Residue replacements in a minibinder against a bacterial isochorismatase-like protein

The binder covers a mixed surface on its target, a bacterial isochorismatase-like domain-containing protein. Leucine, alanine and isoleucine side chains form a nonpolar patch, a glycine-rich loop exposes its backbone, and a helix presents acidic residues around a histidine. The binder, 68 residues long, meets this surface with two helices.

Target sequence: MDSKKELSALIIIDMQRGFLEQGYPLYCGNEARRVIAPIRKLIERELKAGSGLFFTTDLHDPDDKEFEIFPAHCIRGSVEAQIIPELVGYTAAGIVIEKQRYSAFFATDLEEHLTDLKPQKLILCGVCTDICVLHTAADARNRDYPIEIFTDCVASFDQDAHRFALRHMKKILGVRISEKEKL

Starting binder sequence: GDDDDGDDDSEEKREARAELKQALVNIAALTAEYERLKAAPGDPKRREEVRKELSRALKYARGLYAKL

Nothing here is measured at the bench: the structures are predicted, and each effect is judged from the computed interface. Every step applies replacements in the binder to the best design so far and is compared with that design.

The first step combines p.Ile27Leu and p.Lys38Phe in the binder's first helix, where Ile27 grazes target Ala92 and Lys38 forms a salt bridge with target Asp109. The pair is predicted to destabilize the complex severely and is discarded. No reliable pose emerges. Loss of the salt bridge is a plausible cause, since phenylalanine offers a carboxylate no opposite charge, but the two effects are not separated.

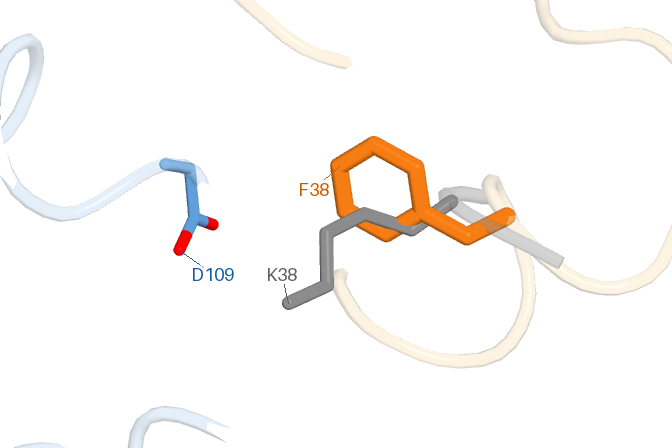
Binder p.Lys38Phe near target Asp109, overlaid on the earlier pose, with the old side chain gray, the new one orange and the target blue. Dashes in these pictures mark polar contacts in a single prediction; the text follows the consensus of the predictions, so the two can differ.

The next step pairs p.Lys38Tyr, at the lysine bridging to target Asp109, with p.Lys52His, at a second-helix lysine that only brushes target Asp116. Predicted affinity decreases sharply, so the starting design stays. The variant cannot be placed with confidence. Tyrosine can donate a hydrogen bond, but probably cannot stand in for a positive charge; the second replacement may also contribute.

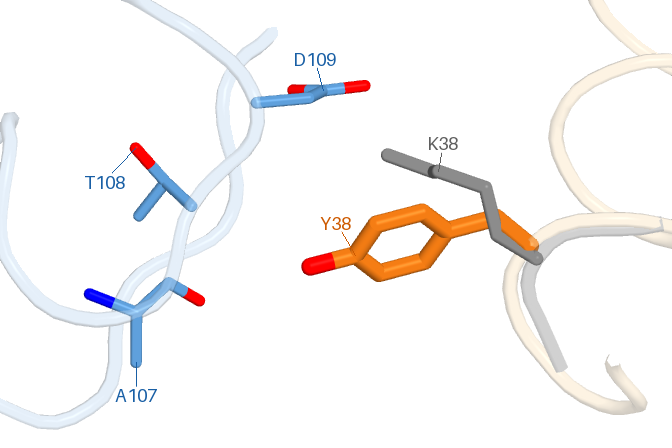
Binder p.Lys38Tyr, overlaid on the earlier pose, with target Ala107, Thr108 and Asp109.

The third step introduces p.Leu24Arg, p.Leu58Ala and p.Arg62Thr. Binder Leu24 rests on target Ala92, while in the second helix Leu58 covers target Gly94 and Ile95, and Arg62 lies along target Gly50 and Ser51, hydrogen bonding to the Gly50 backbone. The calculation strongly disfavors the set, which is dropped. Its pose is uncertain, but alanine and threonine are likely too short to reach the nonpolar patch and the loop.

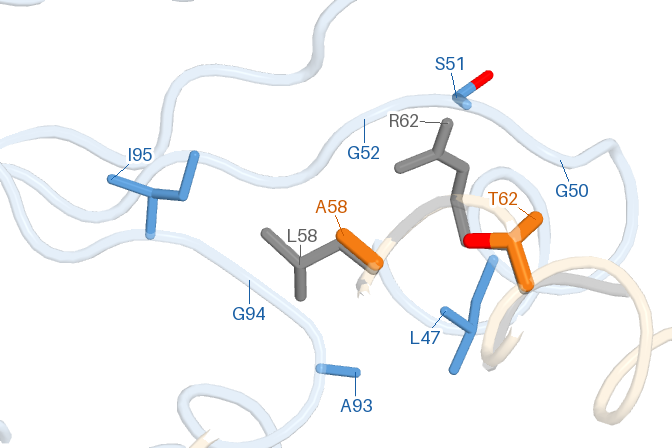
Binder p.Arg62Thr and p.Leu58Ala, overlaid on the earlier pose, with target Gly50, Ser51, Gly94 and Ile95.

In the fourth step, p.Lys59Met, p.Arg62His and p.Tyr65Leu alter the second helix. Binder Lys59 contacts target Met1, Arg62 holds the target loop, and Tyr65 leans on target Leu47 and Ala93. A large decrease in predicted affinity follows, and none is kept. No dependable structure results. Histidine may lack arginine's reach to the loop backbone, although any of the three could be responsible.

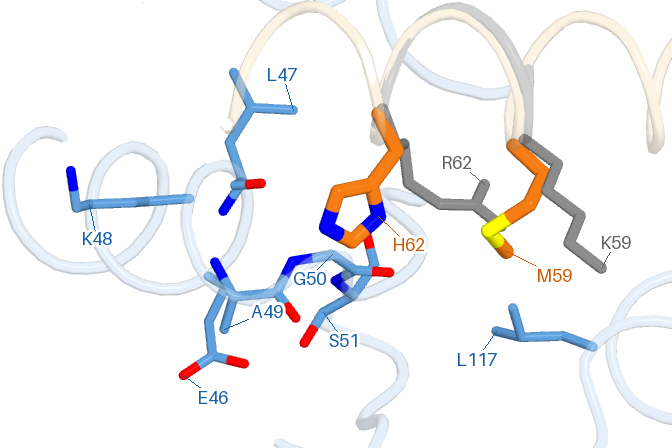
Binder p.Arg62His and p.Lys59Met, overlaid on the earlier pose, with target Leu47, Gly50, Ser51 and Leu117.

The fifth step brings together p.Leu24Arg and p.Ile27Leu, at the binder residues that respectively rest on and graze target Ala92. Predicted affinity is essentially unchanged, and the starting design remains. Binder Arg24 finds no steady partner, Leu68 gains a backbone hydrogen bond to target Lys48, and Arg51 loses its bond to the backbone of target Glu112. This tolerance suggests that the losses in the first and third steps arise mainly from the accompanying replacements.

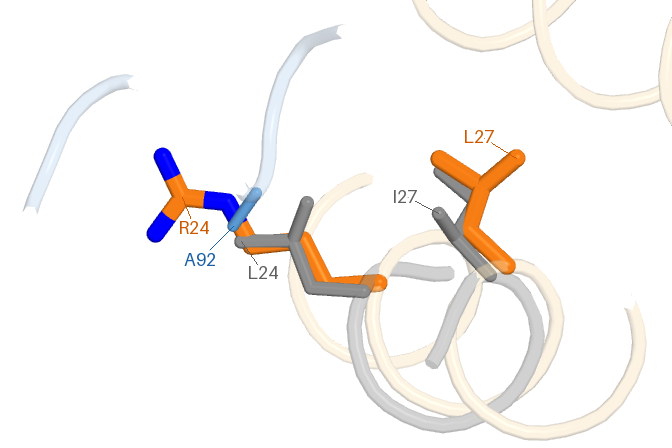
Binder p.Leu24Arg and p.Ile27Leu beside target Ala92.

The sixth step makes p.Ser10Thr, in a binder loop with no steady target contact, and p.Ser55His, at a second-helix serine hydrogen bonded to target Asp116. The pair is predicted to stabilize the complex and is carried forward. Binder His55 hydrogen bonds to target His113 and packs against both it and Asp116, while Thr10 stays unengaged. Binder Arg51 trades its backbone bond to target Glu112 for a salt bridge, Arg62 adds a bond to the backbone of target Ser51, and Glu35 no longer sits near the like-charged target Glu98. Histidine probably helps by filling more space while remaining polar.

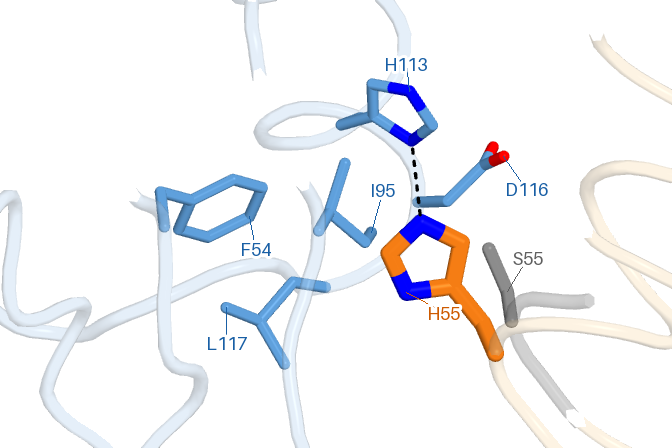
Binder p.Ser55His among target Phe54, Ile95, His113, Asp116 and Leu117.

Next come p.Tyr34Leu and p.Arg62Thr. Binder Tyr34, in the first helix, hydrogen bonds to target Asp109 and lies against it and His113; binder Arg62 bonds to the backbone of target Gly50 and Ser51. The calculation disfavors the pair, and it is set aside. Leu34 only skims target His113, and Thr62 hardly reaches target Leu47, Gly50 and Ser51. Both shorter side chains give up hydrogen bonds and packing, which likely explains the loss.

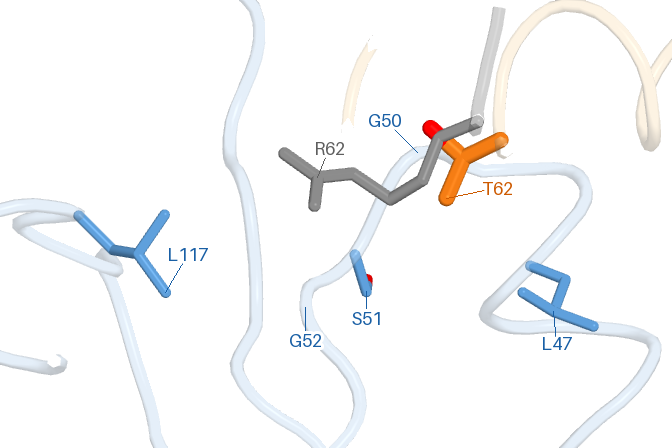
Binder p.Arg62Thr with target Leu47, Gly50, Ser51 and Gly52.

The eighth step applies p.Tyr34Ser, p.Lys38Asp and p.Leu58Arg. Binder Tyr34 and Lys38 both engage target Asp109, and Leu58 covers target Ala93, Gly94 and Ile95. Predicted affinity falls steeply, and the variant is discarded. Its placement is unresolved, but each change has a plausible cost: serine removes ring packing, aspartate would face another acid, and arginine would bring charge onto nonpolar surface.

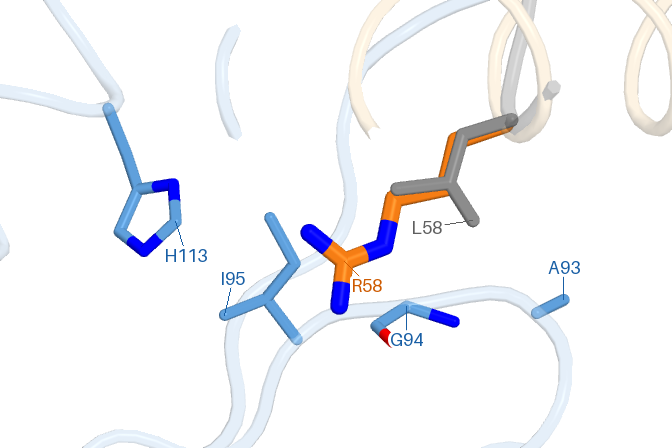
Binder p.Leu58Arg, overlaid on the earlier pose, with target Ala93, Gly94, Ile95 and His113.

In the ninth step, p.His55Phe replaces the histidine contacting target His113 and Asp116, and p.Tyr65Phe replaces the tyrosine on target Ala93. Together they are predicted to destabilize the complex greatly, and neither is retained. The model settles on no trustworthy pose. Phenylalanine cannot reproduce the hydrogen bond to target His113, which makes binder position 55 the likelier source.

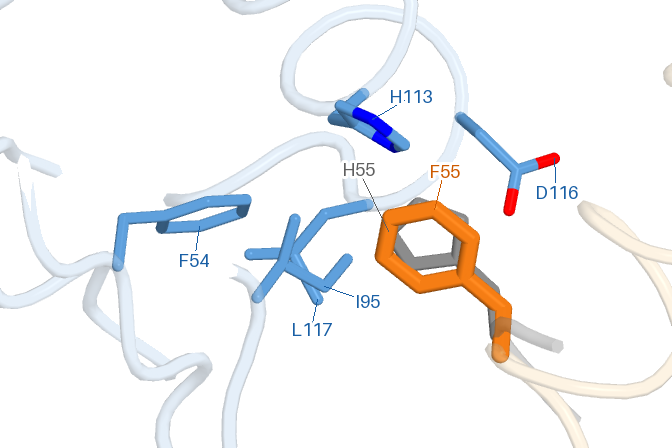
Binder p.His55Phe with target Phe54, Ile95, His113, Asp116 and Leu117.

The tenth step makes p.Glu19Met and p.Ile27Val in the first helix. Binder Glu19 has no lasting target contact, and Ile27 lightly touches target Ala92. Predicted affinity increases, and both join the best design so far. Met19 and Val27 engage no more than their predecessors, but binder Leu24 now packs against target Ala93 and Lys52 forms a salt bridge with target Asp116. A small shift in seating may be involved; the contacts of the replaced residues do not explain the gain.

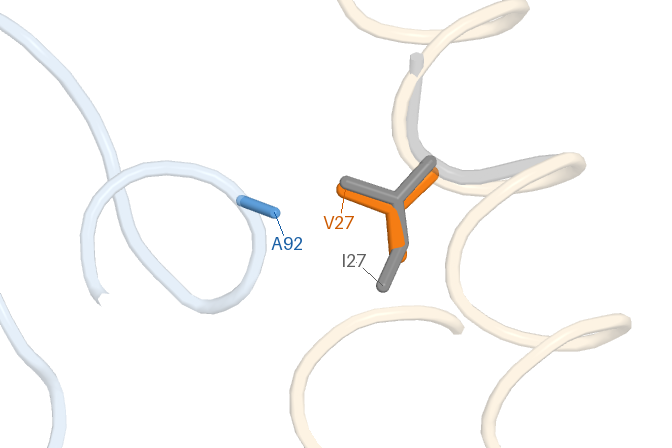
Binder p.Ile27Val beside target Ala92.

The following step couples p.Thr31Ser, at a first-helix position without a steady partner, with p.His55Asn, at the histidine lying against target His113 and Asp116. It is strongly disfavored by the calculation and abandoned. Binder Asn55 hydrogen bonds to target Asp116 but loses His113, and the salt bridge from binder Lys52 disappears. As Ser31 remains unengaged, the likely lesson is that polarity alone does not substitute for histidine's ring.

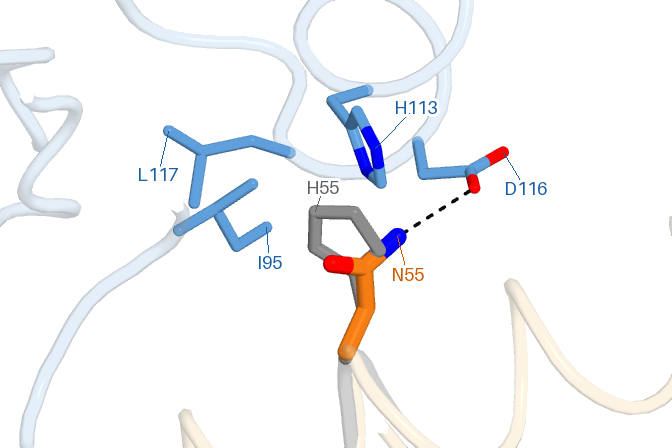
Binder p.His55Asn with target Ile95, His113, Asp116 and Leu117.

The twelfth step introduces p.Val25Ala, p.Asn26His and p.Glu35Gln, all at first-helix positions lacking persistent target contacts. The calculation is indifferent to them, and they are not carried forward. Binder Gln35 just reaches target Val96, and Tyr65 adds packing against target Lys48. These peripheral contacts apparently count for little.

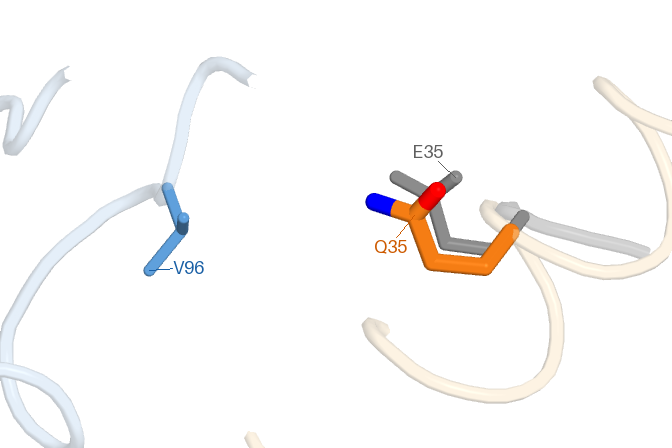
Binder p.Glu35Gln near target Val96.

The thirteenth step tests p.Leu24Ile and p.Leu58Arg. Binder Leu24 sits on target Ala92 and Ala93, and Leu58 on target Ala93 and Ile95. The complex is predicted to be far less stable, so both leucines stay. No confident arrangement is found. Both variants carrying Arg58 behave this way, suggesting that the patch accommodates a long, charged side chain poorly, though neither isolates it.

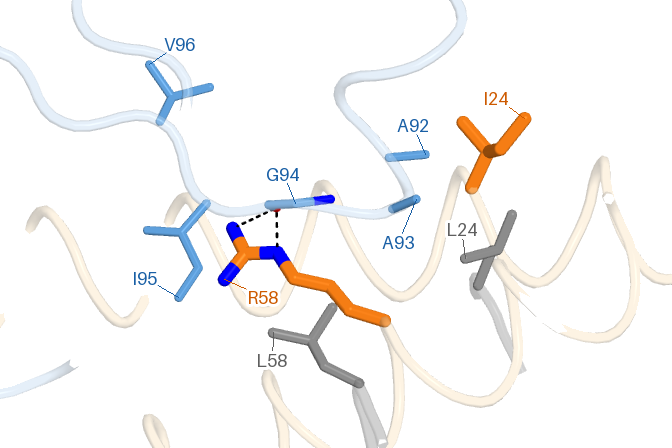
Binder p.Leu58Arg and p.Leu24Ile with target Ala92, Ala93, Gly94 and Ile95.

The fourteenth step combines p.Glu35Gln, p.Pro41Gly and p.Tyr65Ile. Binder Glu35 and the loop residue Pro41 have no steady target partners, whereas Tyr65 contacts target Leu47 and Ala93. The calculation favors the set, and all three are adopted. Ile65 keeps the contact with target Leu47, while Gln35 and Gly41 remain unengaged. Binder Tyr34 gains packing against target Asp109, and Leu24 leaves target Ala92. A compact aliphatic side chain may suit target Leu47, but a more flexible binder loop could also contribute.

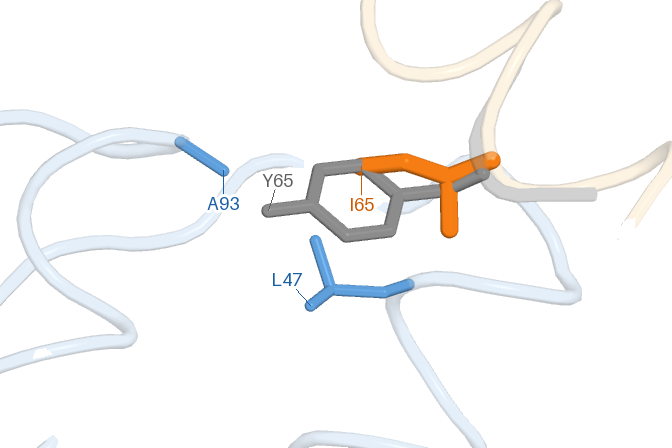
Binder p.Tyr65Ile with target Leu47 and Ala93.

Then p.His55Phe and p.Ile65Phe replace the histidine bonded to target His113 and the isoleucine against target Leu47. Predicted affinity decreases greatly, and the pair is rejected. Binder Phe55 packs against target Asp116 and Leu117 but abandons His113, while Phe65 covers target Leu47 and Ala93. Binder Arg51 gains a bond to the backbone of target Glu112, and Arg62 loses target Gly52. Nonpolar packing seems not to repay the lost histidine interaction, although these phenylalanines are never tested apart.

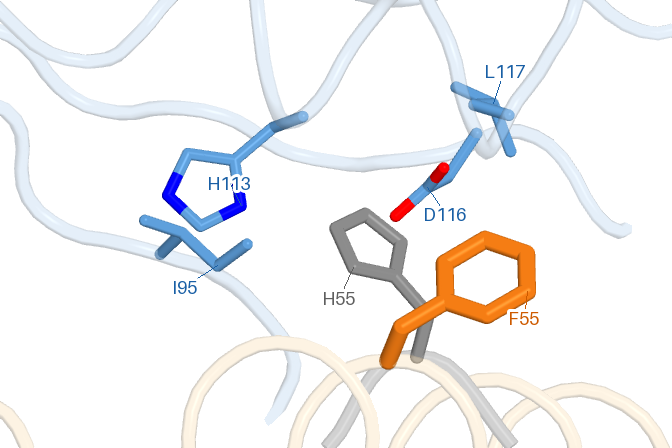
Binder p.His55Phe among target Ile95, His113, Asp116 and Leu117.

The sixteenth step places p.Asp7Pro in a loop, p.Val25Ala in the first helix and p.Arg47Lys in the second, none at a residue with steady target contacts. Predicted affinity stays about level, and the best design so far stands. The new residues are equally unengaged. Binder Arg62 gains a bond to the backbone of target Ser51 and Ala66 meets target Lys48, perhaps offsetting the lost salt bridge between binder Arg51 and target Glu112.

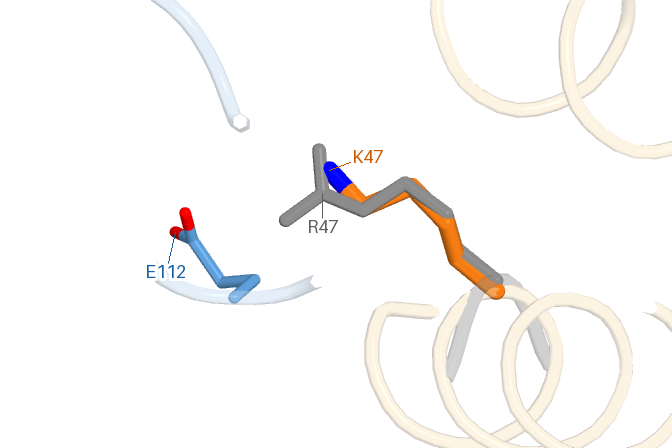
Binder p.Arg47Lys with target Glu112.

In the seventeenth step, p.Gln22Glu and p.Gly42Lys alter a first-helix and a loop position, neither in regular contact with the target. The pair is predicted to be roughly neutral and is not kept. No contacts change, presumably because both new charges lie away from the interface.

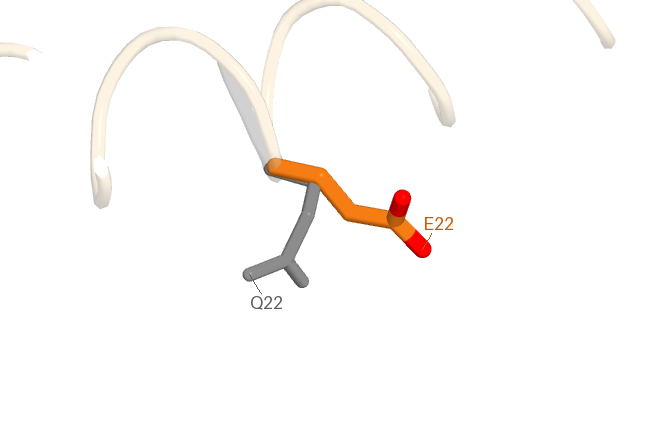
Binder p.Gln22Glu, with no target residue near enough to draw.

The eighteenth step makes p.Tyr34Gln and p.Arg62Tyr. Binder Tyr34 engages target Asp109 and His113, and Arg62 runs along target Gly50, Ser51 and Gly52, bonding to the Gly50 backbone. The calculation heavily disfavors the variant, which is dropped. It has no reliable pose. Glutamine lacks the ring that lies against target His113, and a rigid tyrosine probably cannot follow the loop as arginine does.

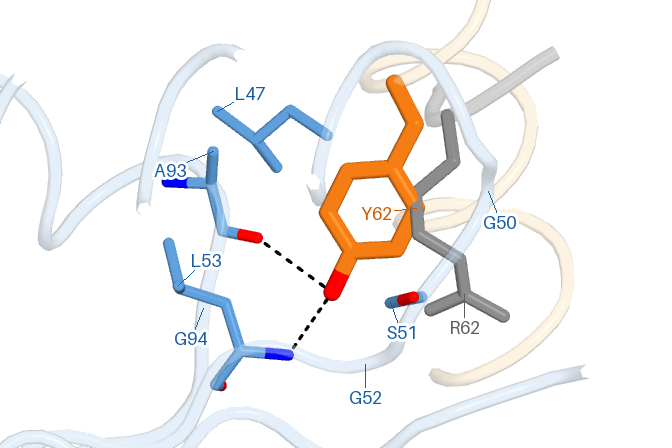
Binder p.Arg62Tyr with target Leu47, Gly50, Ser51 and Gly52.

The best design overall comes from the fourteenth step and carries p.Ser10Thr, p.Glu19Met, p.Ile27Val, p.Glu35Gln, p.Pro41Gly, p.Ser55His and p.Tyr65Ile. Its interface is modelled with confidence, and its predicted affinity is far above that of the starting design.

Final binder sequence: GDDDDGDDDTEEKREARAMLKQALVNVAALTAEYQRLKAAGGDPKRREEVRKELHRALKYARGLIAKL

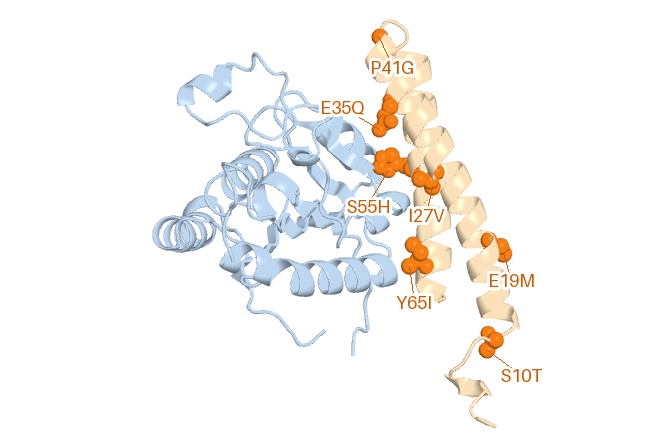
The whole final complex, with the target pale blue, the binder pale orange and side chains that differ from the start as orange spheres.

Against the target's acidic helix, the predictions favor positive charges and polar rings. Binder Lys38 pairs with target Asp109, Arg51 with target Glu112 and Asp116, and Lys52 with target Asp116. Binder Tyr34 and His55 both pack and hydrogen bond, and histidine at position 55 is the best supported choice, since variants with serine, asparagine or phenylalanine there all fare worse. The target's nonpolar patch appears to suit aliphatic side chains, with binder Leu58 on target Ala93 and Ile95 and binder Ile65 on target Leu47. Its glycine-rich loop appears to suit a long, flexible hydrogen bond donor such as binder Arg62.

The predictions argue against removing the positive charge at binder position 38, shortening Tyr34, placing alanine or arginine at 58, or exchanging Arg62 for threonine or a ring, although each of these is tested only alongside other replacements. Binder positions 24 and 27, at the edge of the patch, look more tolerant, as do most of the tested positions that make no steady contact with the target.